# Side-chain changes in a minibinder against a Halomonas phospholipid transport protein

The target is the transporter-binding protein of a phospholipid transport system from Halomonas, or possibly one domain of it.

Target sequence: MTRLLSQPLATLDVEQSTLRVTGDVGMTAAAELAAAGAKWLETGGEKAVGFDFSGVEKASSAVMSVLFEWLRTCKRHHIEVSAITLSAPLERLAALSELDALIHSPALTE

The binder is an 85-residue minibinder with this starting sequence: MNDLENLSEKELSAYLRKKGEAKLEEKAKEKGFSEEQLKKAKRIEAFFRKLEVKEFKEEGVKPYSEEAKFFLRGMLGFLVERLAD

Structure prediction before any mutation:
């Protein structure tokens, strides 16, 4: 239950090794959110993490790019991704863009 | 490159798509993508670029800005990692 970043329309929190994004993430805000989460992933010592975007109602490429940055960070640092939860609009965007299978693939292997 | 700010959504999308395709081809040689993997990567990148450009215009994000570089680099890197596996 740690707040990593608070923006006017969105928040980034850590709860039980899960990064949770809530609110409306625009393109100007997305890079800062991505950087804050990446820093936590790089310095936090977690071996497995989750990503929870269920609180993000507006589907956008900006939100997807935040997730991409965190998945890439996990791969570079050998962090297992245990769960990815998307809101229904984000799931639909992922499916339309053919990203759904790529996002839900395990990032790490043993 | 002053001309990029005056491009329509379609023109900007086409410009960025060509740049993205060139970078995908470069990475495909480095990582050993099959032709099918490269075609899939280009298709996904083209769709996502159209969405990104629309959002850039809506939010006033300049194509040369650090914000734009974040989005362009992130999606390319993600595709290269996931399709190479």
């Amino acid at each position: 239950m740690t707040r990593l970043l608070s923006q006017p329309l969105a928040t980034l929190d850590v709860e039980q090794s899960t990064l949770r994004v809530t609110g409306d993430v625009g393109m100007t805000a997305a890079a800062e959110l991505a950087a804050a989460g990446a820093k936590w992933l790089e310095t936090g010592g977690e071996k497995a993490v989750g990503f929870d975007f269920s609180g993000v109602e507006k589907a956008s490429s900006a939100v997807m790019s935040v997730l991409f940055e965190w998945l890439r960070t996990c791969k570079r640092h050998h962090i297992e991704v245990s769960a990815i939860t998307l809101s229904a609009p984000l799931e639909r965007l992922a499916a339309l863009s053919e990203l759904d299978a790529l996002i839900h693939s395990p990032a790490l292997t043993e | 490159m002053n001309d990029l700010e005056n491009l329509s959504e379609k023109e900007l999308s086409a410009y960025l798509r060509k740049k993205g395709e060139a970078k995908l081809e470069e990475k495909a040689k480095e990582k050993g993508f099959s032709e099918e993997q490269l075609k899939k990567a280009k298709r996904i990148e083209a769709f996502f670029r159209k969405l990104e450009v629309k959002e850039f215009k809506e939010e006033g994000v300049k194509p040369y800005s650090e914000e734009a570089k974040f989005f362009l680099r992130g999606m390319l890197g993600f595709l290269v990692e996931r399709l190479a596996d």

The site on the target is mostly helical. Met27 lies at one end, near Ser60, Ser61 and Ala62, and a patch of small side chains is formed by Ala30, Ala31, Ala34 and Ser65. Met64, Phe68, Leu71, Leu93, Leu96, Leu99 and Leu102 provide hydrophobic surface, while Glu69, Arg72, Lys75, Arg76 and Glu98 carry charge. The binder meets this site mainly with its third and fourth helices.

All structures and effects on binding described here are computed rather than measured. Each mutant is built from and compared with the template, the best design up to that point. Changes are always in the binder.

## Glu81Asp

Glu81, in helix 4, lies against target Arg72 and Lys75 and forms a salt bridge with Arg72. The Glu81Asp form of the binder is predicted to grip the target about as tightly. The shorter aspartate loses the bridge but stays against Lys75 and gains a backbone hydrogen bond to it, which may compensate. The starting design remains the template.

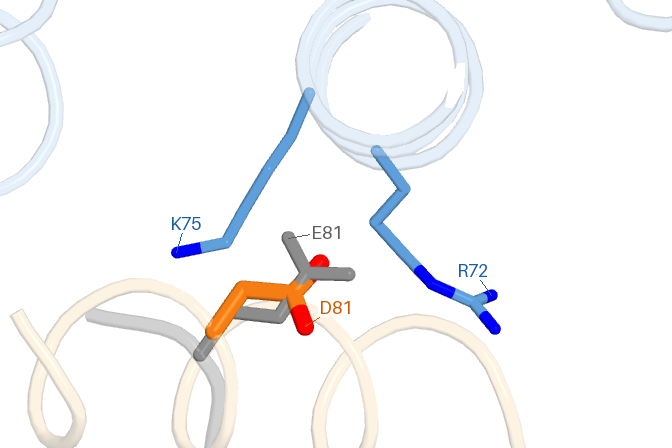
Glu81Asp, with the old side chain in gray, the new one in orange, and target Arg72 and Lys75 in blue. Only one of the repeated predictions is pictured each time, with dashes for its possible hydrogen bonds; only those that persist from model to model count as bonds in the text.

## Arg73Gly

Arg73, in helix 4, only grazes target Arg72. Arg73Gly probably improves binding, according to the prediction. Glycine makes equally little contact, so the gain has no direct explanation, although removing a positive charge near Arg72 could ease repulsion. The change enters the template.

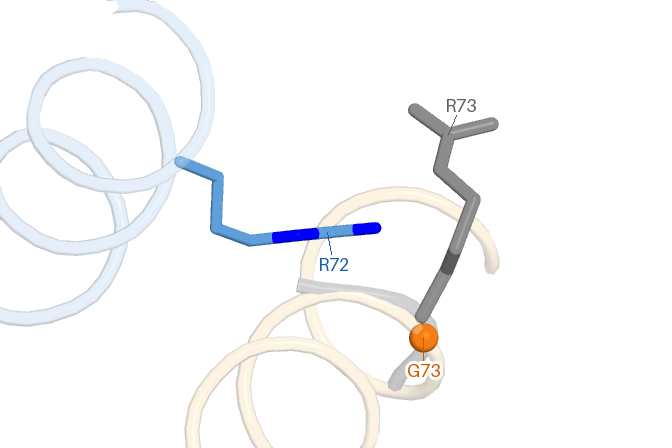
Arg73Gly with target Arg72.

## Glu55Ile, Glu67Ala, Phe70Gln and Glu81Ser

Glu55, in helix 3, touches target Met27, Ser60 and Ser61, and hydrogen-bonds to the Ser61 side chain and the backbone of Ser61 and Ala62. In helix 4, Glu67 hydrogen-bonds to target Thr28, Phe70 covers target Ala31, Ala34, Ser65 and Glu69, and Glu81 meets target Arg72.

For this mutant, the predicted affinity declines sharply. The binder cannot be placed reliably on the target, so its new contacts are unknown. The loss of hydrogen bonds and aromatic surface could each contribute, but this mutant cannot separate them. None of the changes is kept.

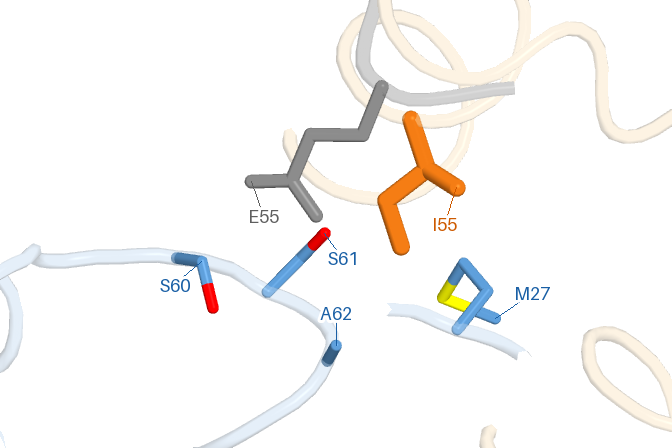
Glu55Ile with target Met27, Ser60, Ser61 and Ala62.

## Glu52Tyr

Glu52, in helix 3, makes marginal contact with target Met27, Ser61 and Ser65. Should the binder carry Glu52Tyr, its affinity is expected to fall. Tyrosine merely brushes Met27 and Ser61. Elsewhere, binder Phe48 gains target Ser97 and binder Phe78 loses target Ile103. The ring may disturb the fit without adding useful packing, and it is not retained.

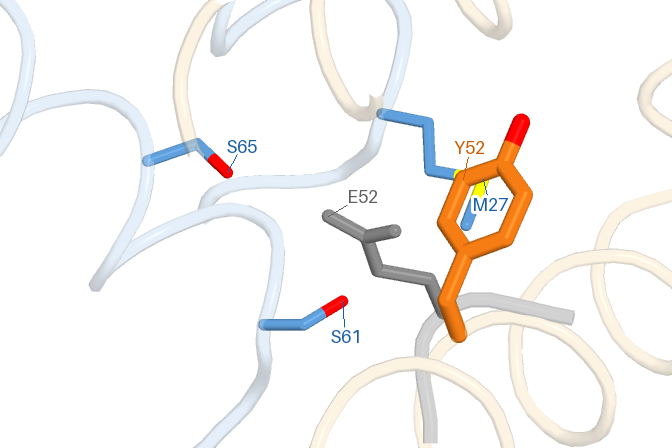
Glu52Tyr with target Met27, Ser61 and Ser65.

## Glu67Leu

Glu67 of helix 4 hydrogen-bonds to target Thr28. The sequence containing Glu67Leu is computed to bind more tightly. Leucine rests against target Met27 and Thr28, while binder Phe70 loses target Ser65. Covering the nonpolar methionine is plausibly worth more than a hydrogen bond that competes with water. Leu67 joins the template.

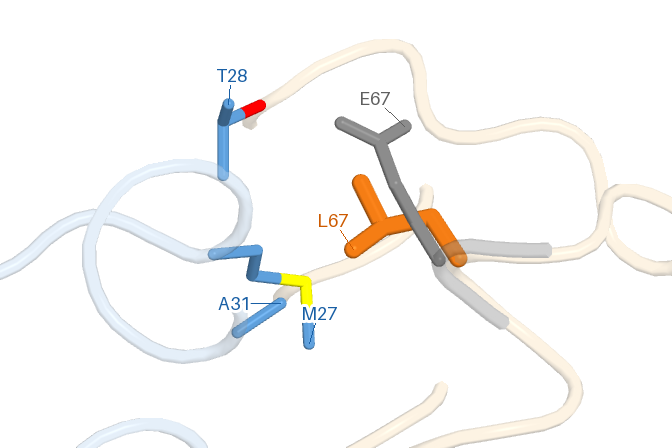
Glu67Leu with target Met27, Thr28 and Ala31.

## Glu59Leu

Glu59, in helix 3, touches target Gly26 and Met27 and hydrogen-bonds to the Met27 backbone. The Glu59Leu form is predicted to grip the target far less tightly. Leucine still reaches Met27 but cannot make that bond, and binder Glu55 loses its bond to the backbone of target Ala62. The carboxylate seems to position this end of the helix in a way that nonpolar contact cannot. Glu59 stays.

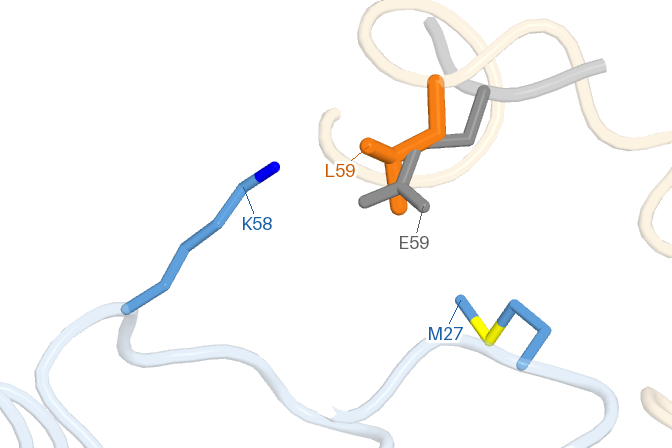
Glu59Leu with target Met27 and Lys58, the old binder laid onto the new pose.

## Phe70Trp and Arg82Leu

In helix 4, Phe70 lies over target Ala31, Ala34 and Glu69. Arg82 touches target Leu102 and hydrogen-bonds to the backbone of Leu102 and Ser105. Together the changes probably improve binding, as modelled, and both enter the template.

Trp70 covers target Ala31, Ala34 and Ser65, and Leu82 settles against target Leu71, Arg72 and Lys75. Binder Glu81 gains a salt bridge with target Arg76. Helix 3 gains contact with target Leu93 through Phe47 but loses packing against target Glu98. The broad indole may suit the small residues beneath it, and leucine the nonpolar stems of the basic ones, but neither change can be credited alone.

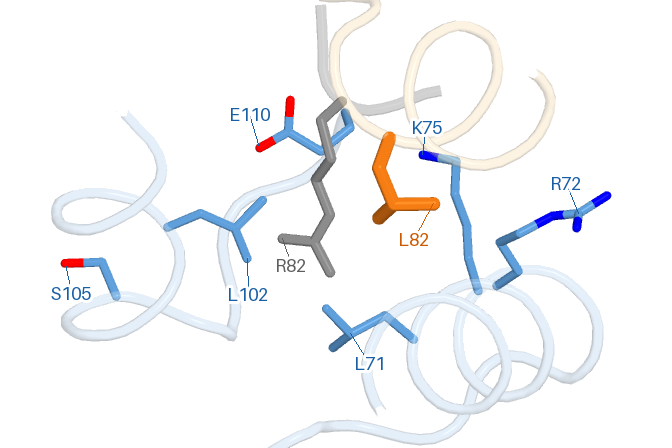
Arg82Leu with target Leu71, Arg72, Lys75, Leu102, Ser105 and Glu110.

## Asp85Asn

Asp85, the binder's last residue, scarcely reaches target Glu110. For the Asp85Asn mutant, the computed affinity holds roughly steady. Asparagine skims target Lys75, Thr109 and Glu110, and binder Leu67 picks up target Thr28. The terminus appears too loosely engaged for its charge to matter much. The template is unchanged.

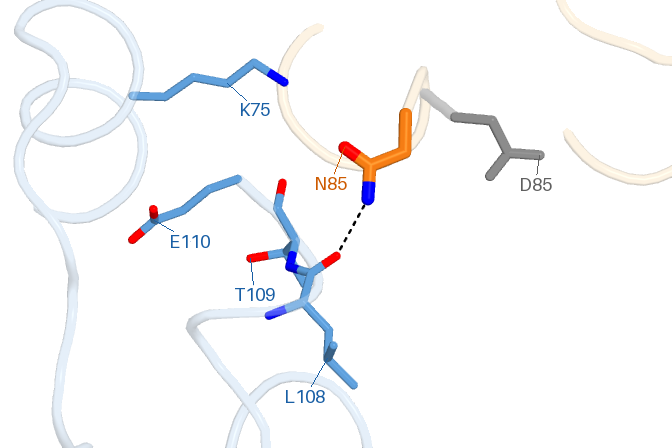
Asp85Asn with target Lys75, Leu108, Thr109 and Glu110.

## Glu81Trp

Binder Glu81 now leans on target Arg72 and forms salt bridges with Arg72 and Arg76. Should the binder carry Glu81Trp, its affinity is predicted to fall. Tryptophan lies against target Arg72 and Lys75, but the bridges disappear and binder Leu82 loses those same residues. Binder Ile44 also parts from target Leu99. Since aspartate is tolerated without a bridge in the starting design, bulk may matter as well as charge. Glu81 is kept.

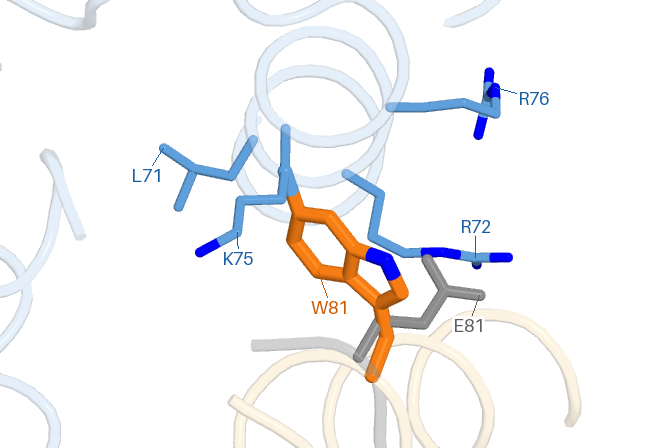
Glu81Trp with target Leu71, Arg72, Lys75 and Arg76.

## Glu59Asp and Phe71Asp

Binder Glu59 touches target Met27 and bonds to its backbone, while Phe71, in helix 4, sits among target Met27, Ala30, Ala62 and Ser65. The sequence containing both changes is modelled as binding far more loosely.

Neither aspartate holds a stable contact, and binder Glu55 loses target Met27 and its bond to Ala62. Asp59 is probably too short to reach the backbone, and Asp71 puts a charge where a ring filled a largely nonpolar space. Their shares of the loss are unknown, and both are discarded.

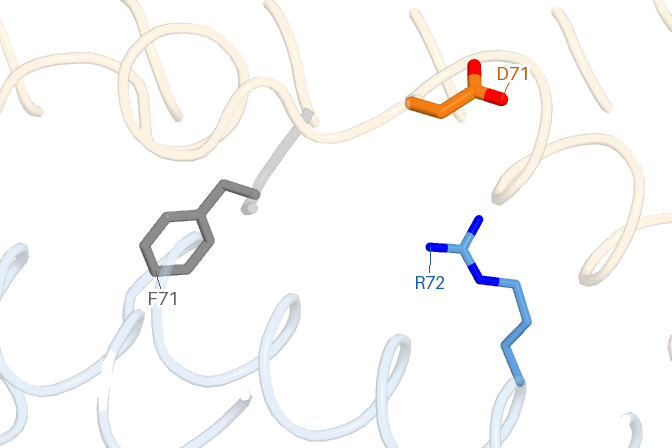
Phe71Asp with target Arg72, the old binder laid onto the new pose.

## Leu67Glu

Binder Leu67 rests on target Met27, and this change restores the starting residue. The Leu67Glu form is expected to grip the target less tightly. Glutamate only skirts target Met27 and Thr28, binder Val61 leaves Met27, and binder Glu55 loses its bond to target Ala62. The exchange gives a consistent result in both directions, suggesting a preference for nonpolar cover here. Leu67 stays.

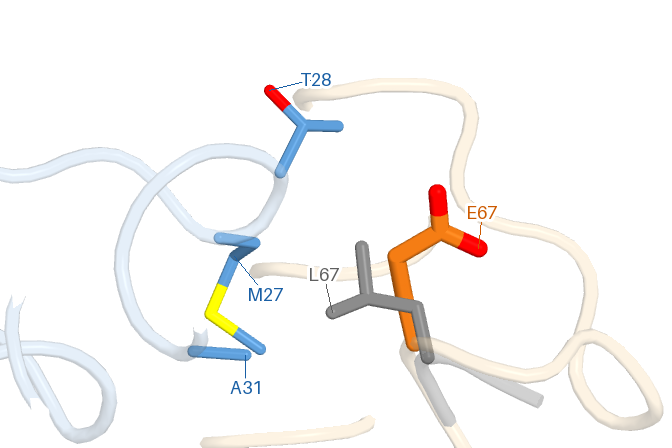
Leu67Glu with target Met27, Thr28 and Ala31.

## Phe47Trp

Phe47, in helix 3, lies against target Leu93, Leu96 and Ser97. Phe47Trp probably impairs binding, by the computed comparison. Tryptophan keeps the same partners, but other contacts shift: binder Phe48 trades target Ser97 for Ser61, and binder Phe78 loses target Leu99. The larger ring may displace neighboring packing at a spot that phenylalanine already fills. Phe47 is retained.

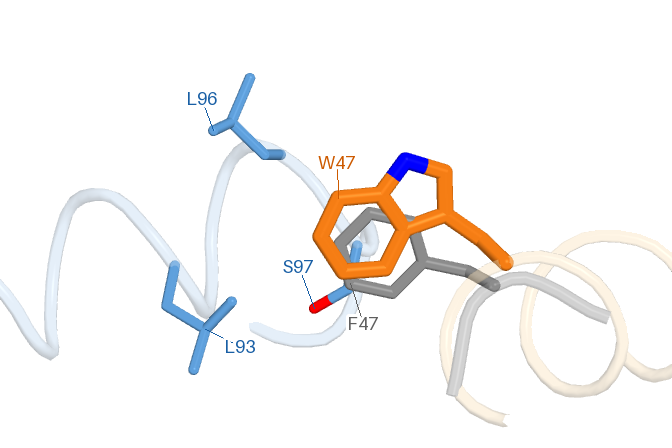
Phe47Trp with target Leu93, Leu96 and Ser97.

## Trp70Leu

Binder Trp70 spans target Ala31, Ala34 and Ser65. For the Trp70Leu mutant, the predicted affinity declines steeply. Leucine touches target Ala30, Ala34, Ser65 and Glu69. Despite some new contacts elsewhere, binder Phe48 loses target Phe68, Val61 loses target Met27, and Glu55 loses its bond to target Ala62. A broad aromatic face over these small residues may help to seat the whole binder. Trp70 remains.

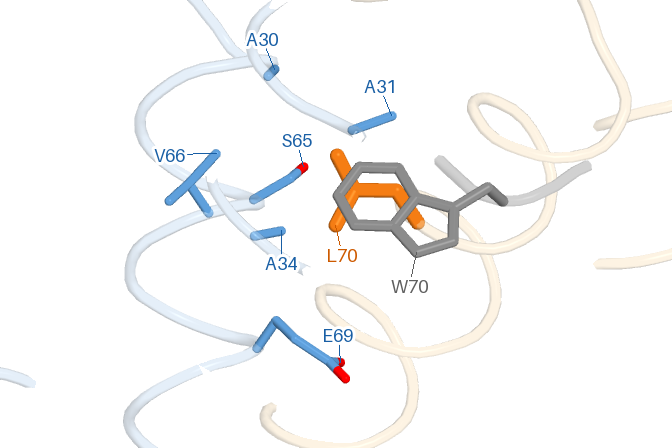
Trp70Leu with target Ala30, Ala31, Ala34, Ser65, Val66 and Glu69.

## Glu55Ile

Binder Glu55 contacts target Met27, Ser60 and Ser61, with hydrogen bonds to Ser61 and Ala62. Should the binder carry Glu55Ile alone, its affinity is expected to fall greatly. No reliable bound arrangement emerges. Isoleucine's side chain cannot accept hydrogen bonds, so a polar anchor is probably lost. This could account for the earlier combined mutant containing it, though the companion changes there are not thereby shown to be harmless. Glu55 is kept.

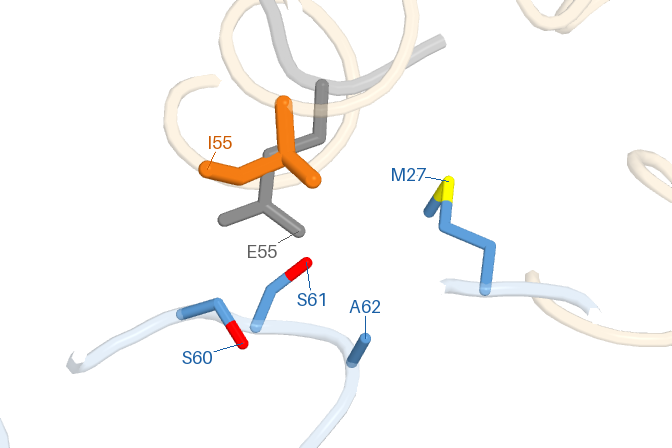
Glu55Ile with target Met27, Ser60, Ser61 and Ala62, the mutant laid onto the template's pose.

## Leu82Asn

Leu82, late in helix 4, adjoins target Leu71, Arg72 and Lys75. The sequence containing Leu82Asn is predicted to bind more loosely. Asparagine touches target Leu108 instead, while binder Phe47 loses target Leu93 and binder Phe78 loses target Leu99. A small amide is likely a poorer match for the aliphatic surface that leucine covers. The template keeps Leu82.

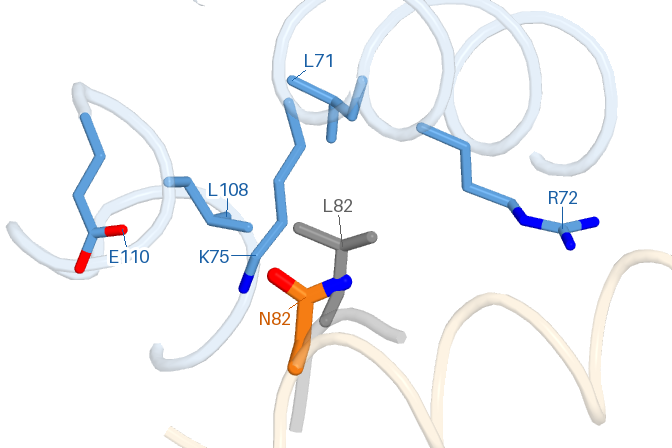
Leu82Asn with target Leu71, Arg72, Lys75, Leu108 and Glu110.

## Leu67Phe and Leu83Ile

Toward opposite ends of helix 4, Leu67 contacts target Met27 and Leu83 grazes target Glu110. The form with both changes is computed to grip the target much less tightly. Phe67 still meets Met27, whereas Ile83 has no lasting contact. Binder Phe71 loses Met27, and binder Ile44 and Phe78 lose target Leu99. The new ring may crowd Phe71, or the β-branched isoleucine may suit the helix less well. The two effects are not separated, and neither change is kept.

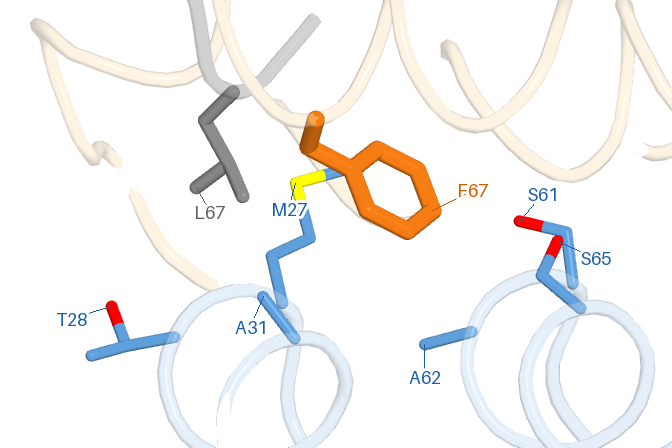
Leu67Phe with target Met27, Thr28, Ala31, Ser61, Ala62 and Ser65.

## Arg43Thr

Arg43, in helix 3, forms a salt bridge with target Glu98. Arg43Thr probably impairs binding, according to the model. The short, neutral threonine hardly reaches Glu98. New contacts elsewhere, including binder Phe78 with target Leu71, apparently do not make up for the lost charge pair. Arg43 stays.

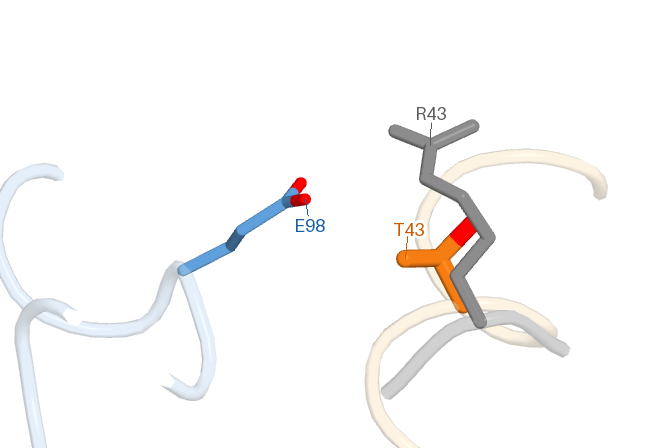
Arg43Thr with target Glu98.

## Lys40Thr

Lys40, a helical turn before Arg43, makes only slight contact with target Glu98. For the Lys40Thr mutant, the modelled affinity declines. Threonine has no consistent target contact, and binder Phe48 exchanges target Ser97 for Ser61. The contacts explain little, but lysine may attract Glu98 at a distance, and threonine is a weaker helix former. The change is not adopted.

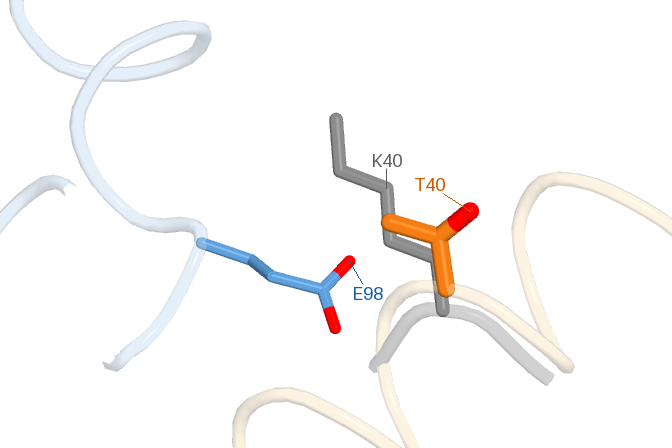
Lys40Thr with target Glu98.

## Lys40Tyr, Phe48Met, Glu52Met and Asp85Asn

In helix 3, Phe48 lies against target Met64, Phe68, Ser97 and Leu99. The other binder residues make only glancing contacts: Lys40 with target Glu98, Glu52 with target Met27, Ser61 and Ser65, and Asp85 with target Glu110. The sequence containing all four changes is predicted to bind more tightly and becomes the template.

Tyr40 rests against target Glu98 and hydrogen-bonds to its backbone. Met48 meets target Ser61, Met64 and Phe68, Met52 meets Ser61, and Asn85 just brushes target Lys75. Binder Met75, Phe78 and Leu83 gain contact with target Phe68, Leu71 and Leu102, respectively. Tyrosine's reach and the flexible methionines may allow a closer fit. Asp85Asn has no clear effect alone, so the gain likely lies among the other three, none of which is isolated.

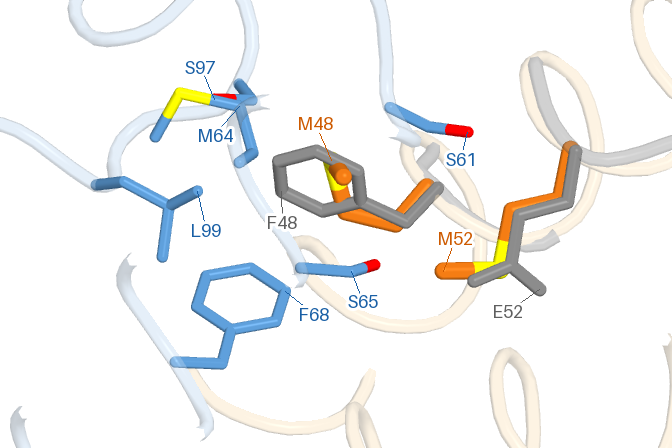
Phe48Met and Glu52Met with target Ser61, Met64, Ser65, Phe68, Ser97 and Leu99.

## The accumulated changes

The best design carries Lys40Tyr, Phe48Met, Glu52Met, Glu67Leu, Phe70Trp, Arg73Gly, Arg82Leu and Asp85Asn. It is predicted to bind far better than the starting design, and its interface is modelled with confidence.

Final sequence: MNDLENLSEKELSAYLRKKGEAKLEEKAKEKGFSEEQLKYAKRIEAFMRKLMVKEFKEEGVKPYSELAKWFLGGMLGFLVELLAN

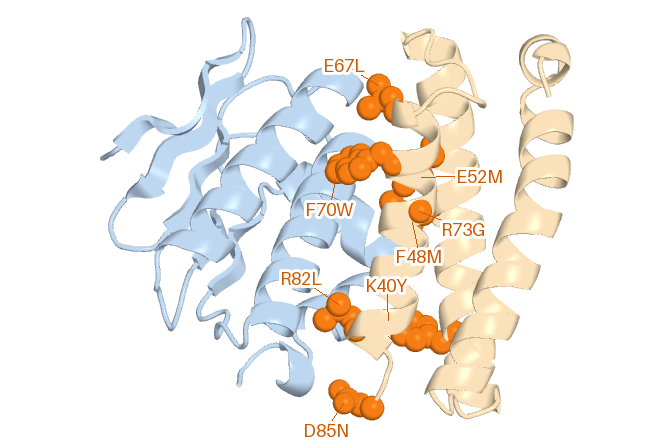
The final complex, with the target in pale blue, the binder in pale orange, and side chains that differ from the start as orange spheres.

## What the target wants from a binder

The predictions favor glutamates at binder positions 55 and 59, hydrogen-bonded to the target backbone at Ser61 and Ala62 and at Met27, respectively. They also favor nonpolar cover around target Met27, supplied by binder Phe56, Val61, Leu67 and Phe71, although only position 67 is tested alone. Position 70 calls for a broad aromatic ring over the target's alanine patch, with tryptophan far ahead of leucine.

Binder Phe47, Met48 and Phe78 cover much of the target's hydrophobic surface, helped by Ile44, Leu51 and Met75. Near target Glu98, the predictions favor arginine at binder position 43 and a long side chain, lysine or tyrosine, at 40. Near the target's basic residues, they favor an acid at 81 and leucine at 82. Glycine is preferred to arginine at 73, and position 85 accepts aspartate or asparagine.

The changes most clearly to avoid are aliphatic replacements for Glu55, Glu59 or Trp70, and the pairs Glu59Asp with Phe71Asp and Leu67Phe with Leu83Ile. Smaller predicted losses follow threonine at 40 or 43, glutamate at 67 and asparagine at 82. Added bulk is not generally rewarded, as tryptophan at 47 or 81 and tyrosine at 52 each lower the predicted affinity.